Nanobody variants against a Bacillales EVE domain-containing protein

A glutamate on a loop of the target, an EVE domain-containing protein from Bacillales, offers the starting nanobody both its charged side chain and its backbone. Hydrophobic residues flank it, and a helix bearing further glutamates lies nearby.

Target sequence: MNLFIINTNKQASQRYELEMIEEQKCAAYRSTKGEIGYIQKGDKVLLYSNGSGIIARGIADGEVKMKDDIGEIDAEYYMSLNEFYEYIKAIPYNKILSIIQKADPSFAKPFSVTALKFSFPVSKEIWNEVNRFV

Starting nanobody sequence: EVQLVESGGGLVQPGRSLTLSCAASGFTISNKIMGWYRQAPGKQRELVAAINDEATLYIDSVRGRFTISRDNAKNSIYLQMNSLRPEDTALYYCARILGIIGYTGNALYWGQGTQVTVSS

Predicted starting complex, target first:
Amino acid sequence: MNLFIINTNKQASQRYELEMIEEQKCAAYRSTKGEIGYIQKGDKVLLYSNGSGIIARGIADGEVKMKDDIGEIDAEYYMSLNEFYEYIKAIPYNKILSIIQKADPSFAKPFSVTALKFSFPVSKEIWNEVNRFV
Amino acid sequence: EVQLVESGGGLVQPGRSLTLSCAASGFTISNKIMGWYRQAPGKQRELVAAINDEATLYIDSVRGRFTISRDNAKNSIYLQMNSLRPEDTALYYCARILGIIGYTGNALYWGQGTQVTVSS
């Protein structure tokens, strides 16, 4: 079981984040769309919104799907998230960073990247902690 | 088509109570952040209360007086407003909300609003 933190890419378009929430999916676009292909069925997914933090969590169904975006064929790859949960308050940057660094003290990557991947046991520690938030 | 339809507003005297209702259609409210905003004349719309499956959130000026609730079977949320004050006078909106930071949230969908007027 892996955990992925997927950036909602709202700096590129507010529509991307809104679609991920409304359609209960994670997605990636254009040059980074292939990042979705590393997510397997049962993997844990957190959605990160720049300026807010973690806004939702879910469990990947493992089926990569594709759709057009702004006139480009198959510009979006996406995957549906089961047990989709929207946090009433976003888990802020400093809090999620602290959770990760407790599990992996060497972690130093920015949250603005399309995808961050965490393997077991770090993935389980992060998942247990984020499930304590509402 | 997504719709949020508010009801239950009216003119009441200070100290009285009202219950607002909001029926949602075009989506299910389960697992979603729903809430109430209000807009007083000449002011910006402000969050009043929010709810998800696990928790509620209130702005300080209504905490202890207002209670938000949800009924997933009726696809509806409610706002019980007790001990009403003249400063609660506003157009109250039901909303589908995304990501609350502090007491500020971004609504994805709005209802048309229901007027609450608290006056002697």

All structures and binding effects here come from a computer model, and none is measured. Residues are numbered sequentially along each chain, without an antibody numbering scheme.

That glutamate is Glu86. In the starting design, binder Arg96 forms salt bridges with it and with target Glu22, while binder Asn52 hydrogen-bonds to its backbone. Every change below is made in the binder, and each variant is built on and compared with the best design so far.

Variant 1. Ile33→Phe + Tyr109→Arg is predicted to be strongly deleterious. Beforehand, Ile33 in CDR1 rests against target Glu86, Tyr87 and Ile88, and Tyr109 in CDR3 hydrogen-bonds to target Glu22. The model cannot place the variant reliably, so its contacts are unknown and neither change can be singled out.

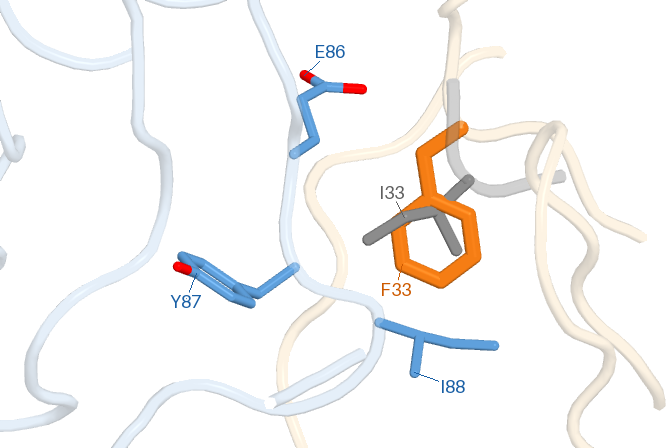
Ile33→Phe beside target Glu86, Tyr87 and Ile88, with the old side chain gray, the new one orange and target residues blue. In every panel, a dashed line is a polar contact in that particular model; the text follows the consensus of the predictions, so the two can differ.

Variant 2. Arg96→Gln, in CDR3, is expected to hurt. The salt bridges to target Glu22 and Glu86 disappear, and glutamine finds no lasting partner. Other contacts shift, and binder Ile100 loses its backbone hydrogen bond to target Ala90. A neutral amide probably cannot replace a positive charge between these carboxylates.

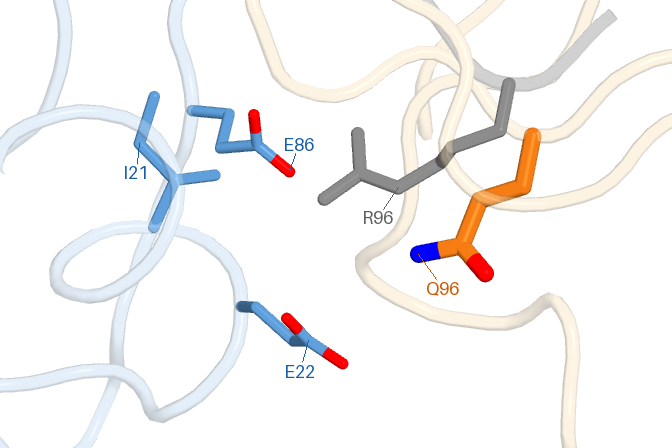
Arg96→Gln with target Ile21, Glu22 and Glu86.

Variant 3. With Leu98→Arg + Gly102→Arg in CDR3, the nanobody is predicted to bind far worse. Leu98 lies against target Glu17 and Ile21. Its replacement forms a salt bridge with Glu17 but leaves Ile21 and approaches the positive charge of target Lys10, which may outweigh the gain. Arg102 holds no stable contact, and CDR2 loses some packing. Either change could be responsible.

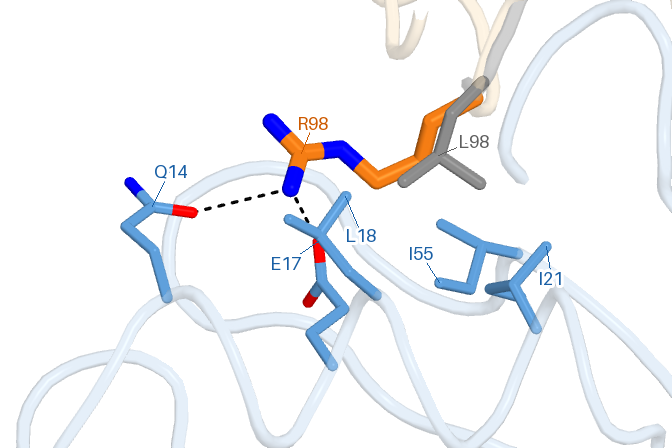
Leu98→Arg with target Gln14, Glu17, Leu18, Ile21 and Ile55.

Variant 4. Tyr109→Trp is predicted to be neutral and is not kept. Tryptophan still leans on target Glu22 but lacks tyrosine's hydrogen bond, suggesting that the bond is dispensable when an aromatic ring stays in place.

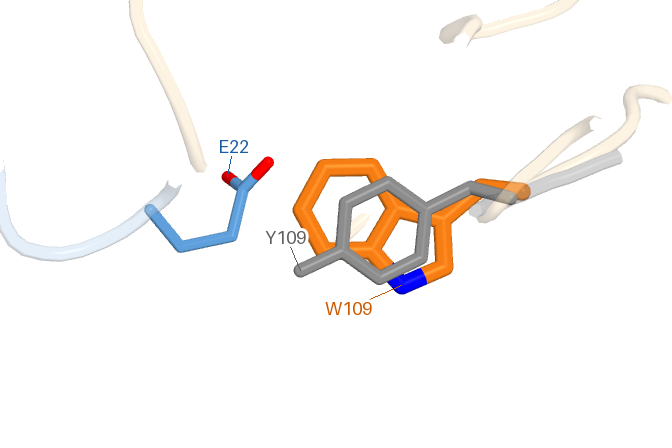
Tyr109→Trp beside target Glu22.

Variant 5. Glu54→Tyr + Tyr109→Asp makes binding less likely, by the model. In CDR2, position 54 keeps its contact with target Tyr85 but loses Val134. Asp109 no longer engages target Glu22, and a short acidic side chain is plausibly a poor partner for a glutamate, although the two effects cannot be separated.

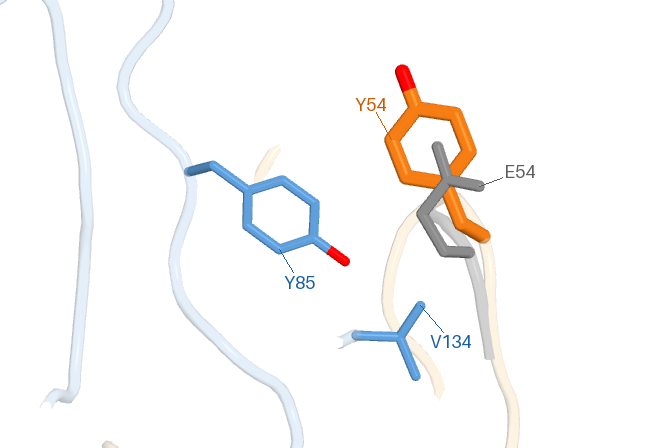
Glu54→Tyr with target Tyr85 and Val134.

Variant 6. Gly99→Val + Asn106→Asp, both in CDR3, is predicted to be beneficial and becomes the best design so far. Where glycine has no lasting contact, valine meets target Ile55, while position 106 stays disengaged. Binder Ile100 gives up its backbone hydrogen bond to target Ala90. The added hydrophobic packing may explain the gain, but valine is not tested alone.

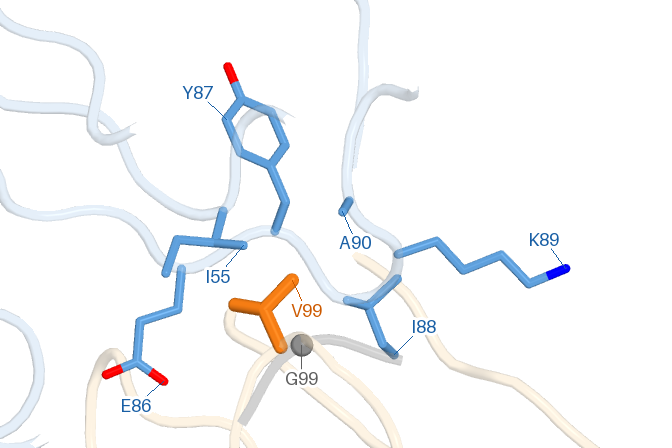
Gly99→Val with target Ile55 and the loop from Glu86 to Ala90.

Variant 7. Ala55→Tyr + Leu108→His is predicted to bind worse. Both positions keep their target neighbors: Ile88 and Val134 for position 55 in CDR2, and Leu18 for position 108 in CDR3. Target Glu22 gains a salt bridge from binder Arg96 but loses its hydrogen bond with binder Tyr109. The hydrophobic surfaces may disfavor bulkier or more polar partners, though the contacts give no clear cause.

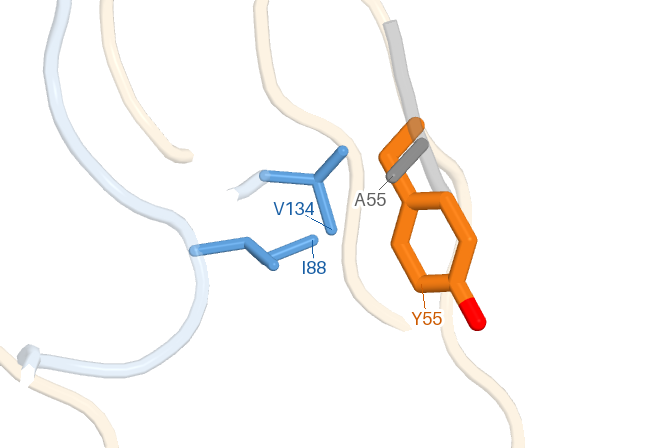
Ala55→Tyr beside target Ile88 and Val134.

Variant 8. Ile97→Ala + Tyr103→Phe is expected to help, and both CDR3 changes are carried forward. Position 97 only grazes target Glu86 before and after, while Phe103 brushes target Ile88, where tyrosine has no consistent contact. Such faint contacts do not explain the improvement.

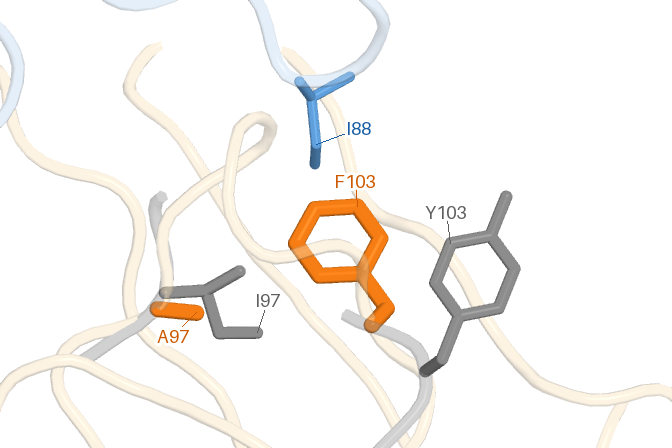
Ile97→Ala + Tyr103→Phe with target Ile88.

Variant 9. Ala97→Ile + Ile100→Thr leaves predicted binding about the same and is not adopted. Position 97 remains at the margin of target Glu86. Thr100 preserves isoleucine's packing against target Glu17 and Ile55 and adds a hydrogen bond to Glu17. A small polar side chain thus seems tolerable here, unless the two changes offset each other.

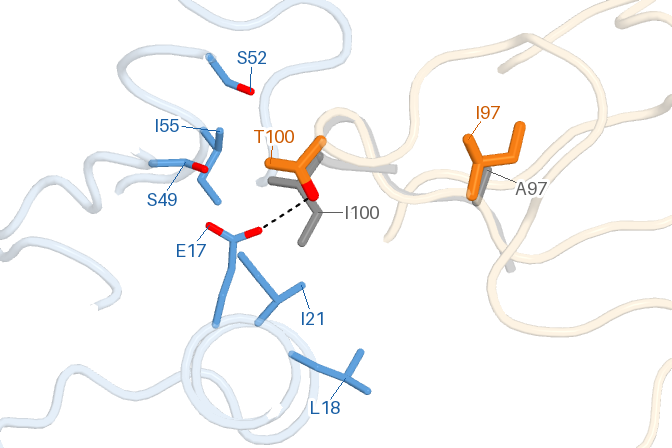
Ile100→Thr + Ala97→Ile with target residues including Glu17, Leu18, Ile21 and Ile55.

Variant 10. Asn52→Val + Arg96→Lys is far less likely to bind, by the model. Asn52 in CDR2 hydrogen-bonds to target Tyr85 and the Glu86 backbone, and Arg96 bridges target Glu22 and Glu86. No trustworthy bound arrangement emerges once they are replaced. Valine's side chain cannot hydrogen-bond, and lysine keeps the charge without arginine's broad guanidinium group, so either loss could matter.

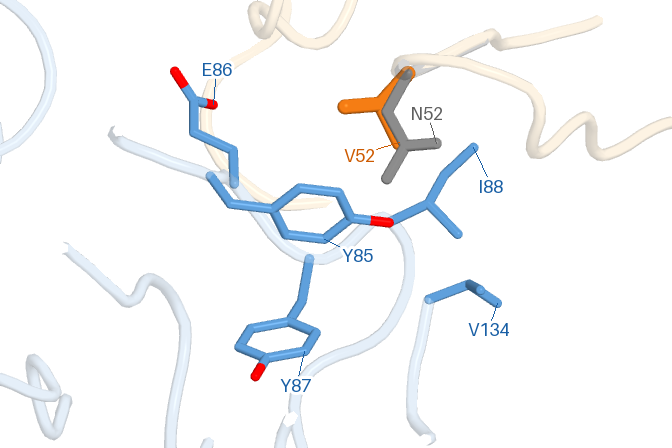
Asn52→Val, laid onto the earlier design's pose, with target Tyr85, Glu86, Tyr87, Ile88 and Val134.

Variant 11. Asn31→Ile, in CDR1, is predicted to be deleterious. Both side chains only skim target Gln24, Phe84 and Glu86, so the contacts do not account for the result. This partly polar edge may simply suit an amide better than a hydrocarbon.

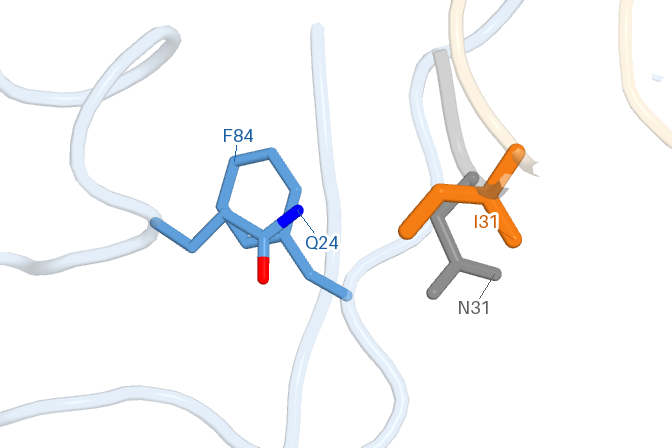
Asn31→Ile near target Gln24 and Phe84.

Variant 12. Leu108→Tyr is expected to hurt. Leucine at this stage lies against target Glu22, whereas tyrosine also reaches Leu18 and Ile21. Wider contact is no guarantee of a better fit, and the larger ring may sit awkwardly on the helix.

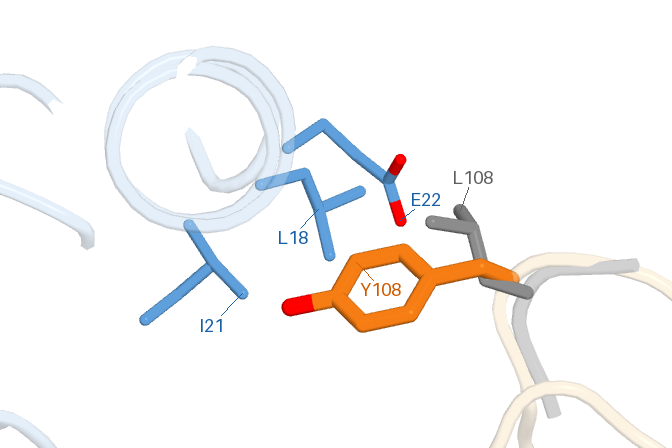
Leu108→Tyr with target Leu18, Ile21 and Glu22.

Variant 13. Combining Ile33→Pro + Leu108→Tyr gives a design predicted to bind far worse. Proline retains the contact with target Glu86, while position 108 moves from target Glu22 to Leu18. The drop exceeds that for Leu108→Tyr alone, which suggests an added cost from proline, perhaps through its constrained backbone and missing amide hydrogen.

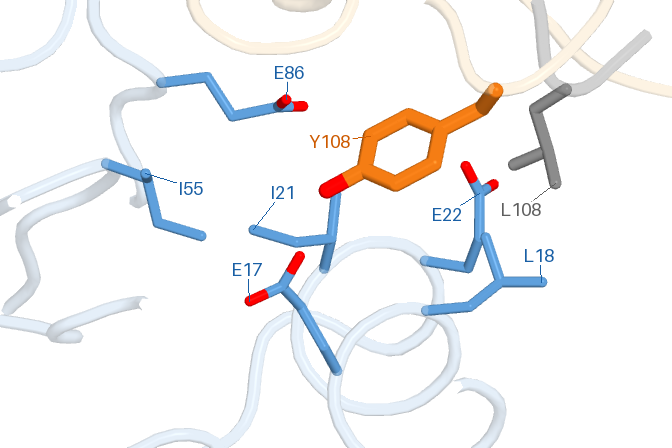
Leu108→Tyr with target Glu17, Leu18, Ile21, Glu22, Ile55 and Glu86.

Variant 14. Asn52→Pro is predicted to be strongly deleterious. Asparagine hydrogen-bonds to target Tyr85 and the Glu86 backbone and rests on Ile88, but with proline the model finds no convincing complex. Loss of those bonds would fit the valine result too, though proline may also distort CDR2.

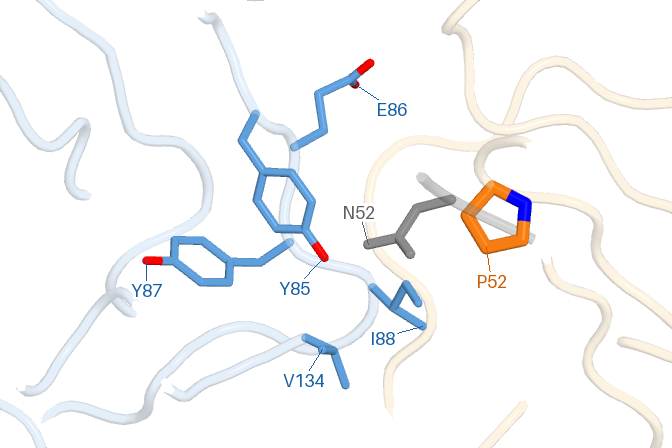
Asn52→Pro with target Tyr85, Glu86, Tyr87, Ile88 and Val134.

Variant 15. Ile101→Leu, in CDR3, is predicted to bind better and is kept. A glancing contact with target Leu18 gives way to an equally light one with Gln14. This hardly explains the gain, which might instead reflect how leucine's different branching suits the loop.

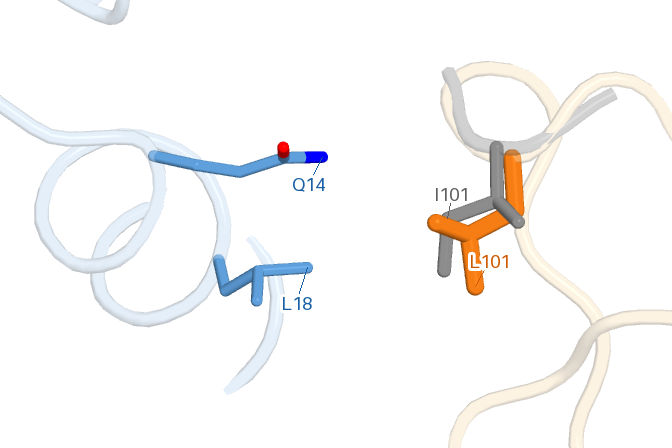
Ile101→Leu near target Gln14 and Leu18.

The best design overall is variant 15, which carries Ile97→Ala + Gly99→Val + Ile101→Leu + Tyr103→Phe + Asn106→Asp, all in CDR3. It is predicted to bind far better than the starting nanobody, and its interface is modelled with confidence.

Final sequence: EVQLVESGGGLVQPGRSLTLSCAASGFTISNKIMGWYRQAPGKQRELVAAINDEATLYIDSVRGRFTISRDNAKNSIYLQMNSLRPEDTALYYCARALVILGFTGDALYWGQGTQVTVSS

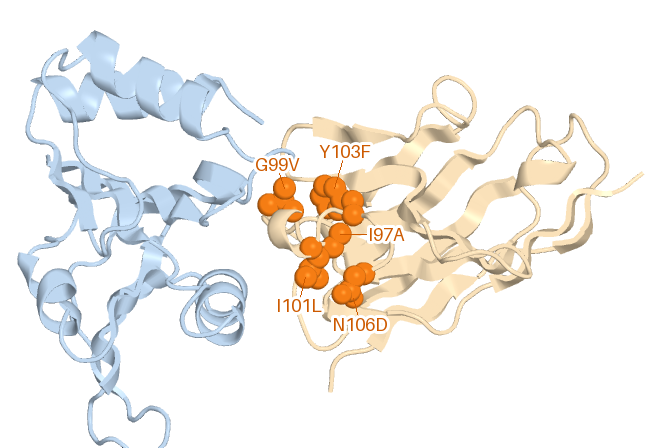
The whole final complex, with the target pale blue, the binder pale orange and side chains that differ from the start as orange spheres.

Against this target, the predictions favor polar anchors around Glu86: an arginine at binder position 96 to pair with target Glu22 and Glu86, and an asparagine at 52 to hydrogen-bond to target Tyr85 and the Glu86 backbone. At the edge, they prefer asparagine to isoleucine at binder position 31, which hydrogen-bonds to target Gln24 in the final model.

Around these anchors, the favored design uses small or medium aliphatic side chains. Binder Ile33 lies on target Glu86, and binder Ala50, Ala55 and Leu57 cover target Ile88 and Val134. Binder Val99 and Ile100 meet target Ile55, with Ile100 extending to the helix, where threonine also appears tolerable. Beside target Glu22, the predictions favor leucine at binder position 108 and either tyrosine or tryptophan at 109. Leucine is preferred to isoleucine at 101 despite its slight contact.

The predictions argue against removing the charge at binder position 96, placing proline at 33 or 52, or enlarging 108 to tyrosine. Less certainly, because the evidence comes from paired changes, they also disfavor arginine at 98, a charged residue at 109 and a bulky ring at 33, 54 or 55.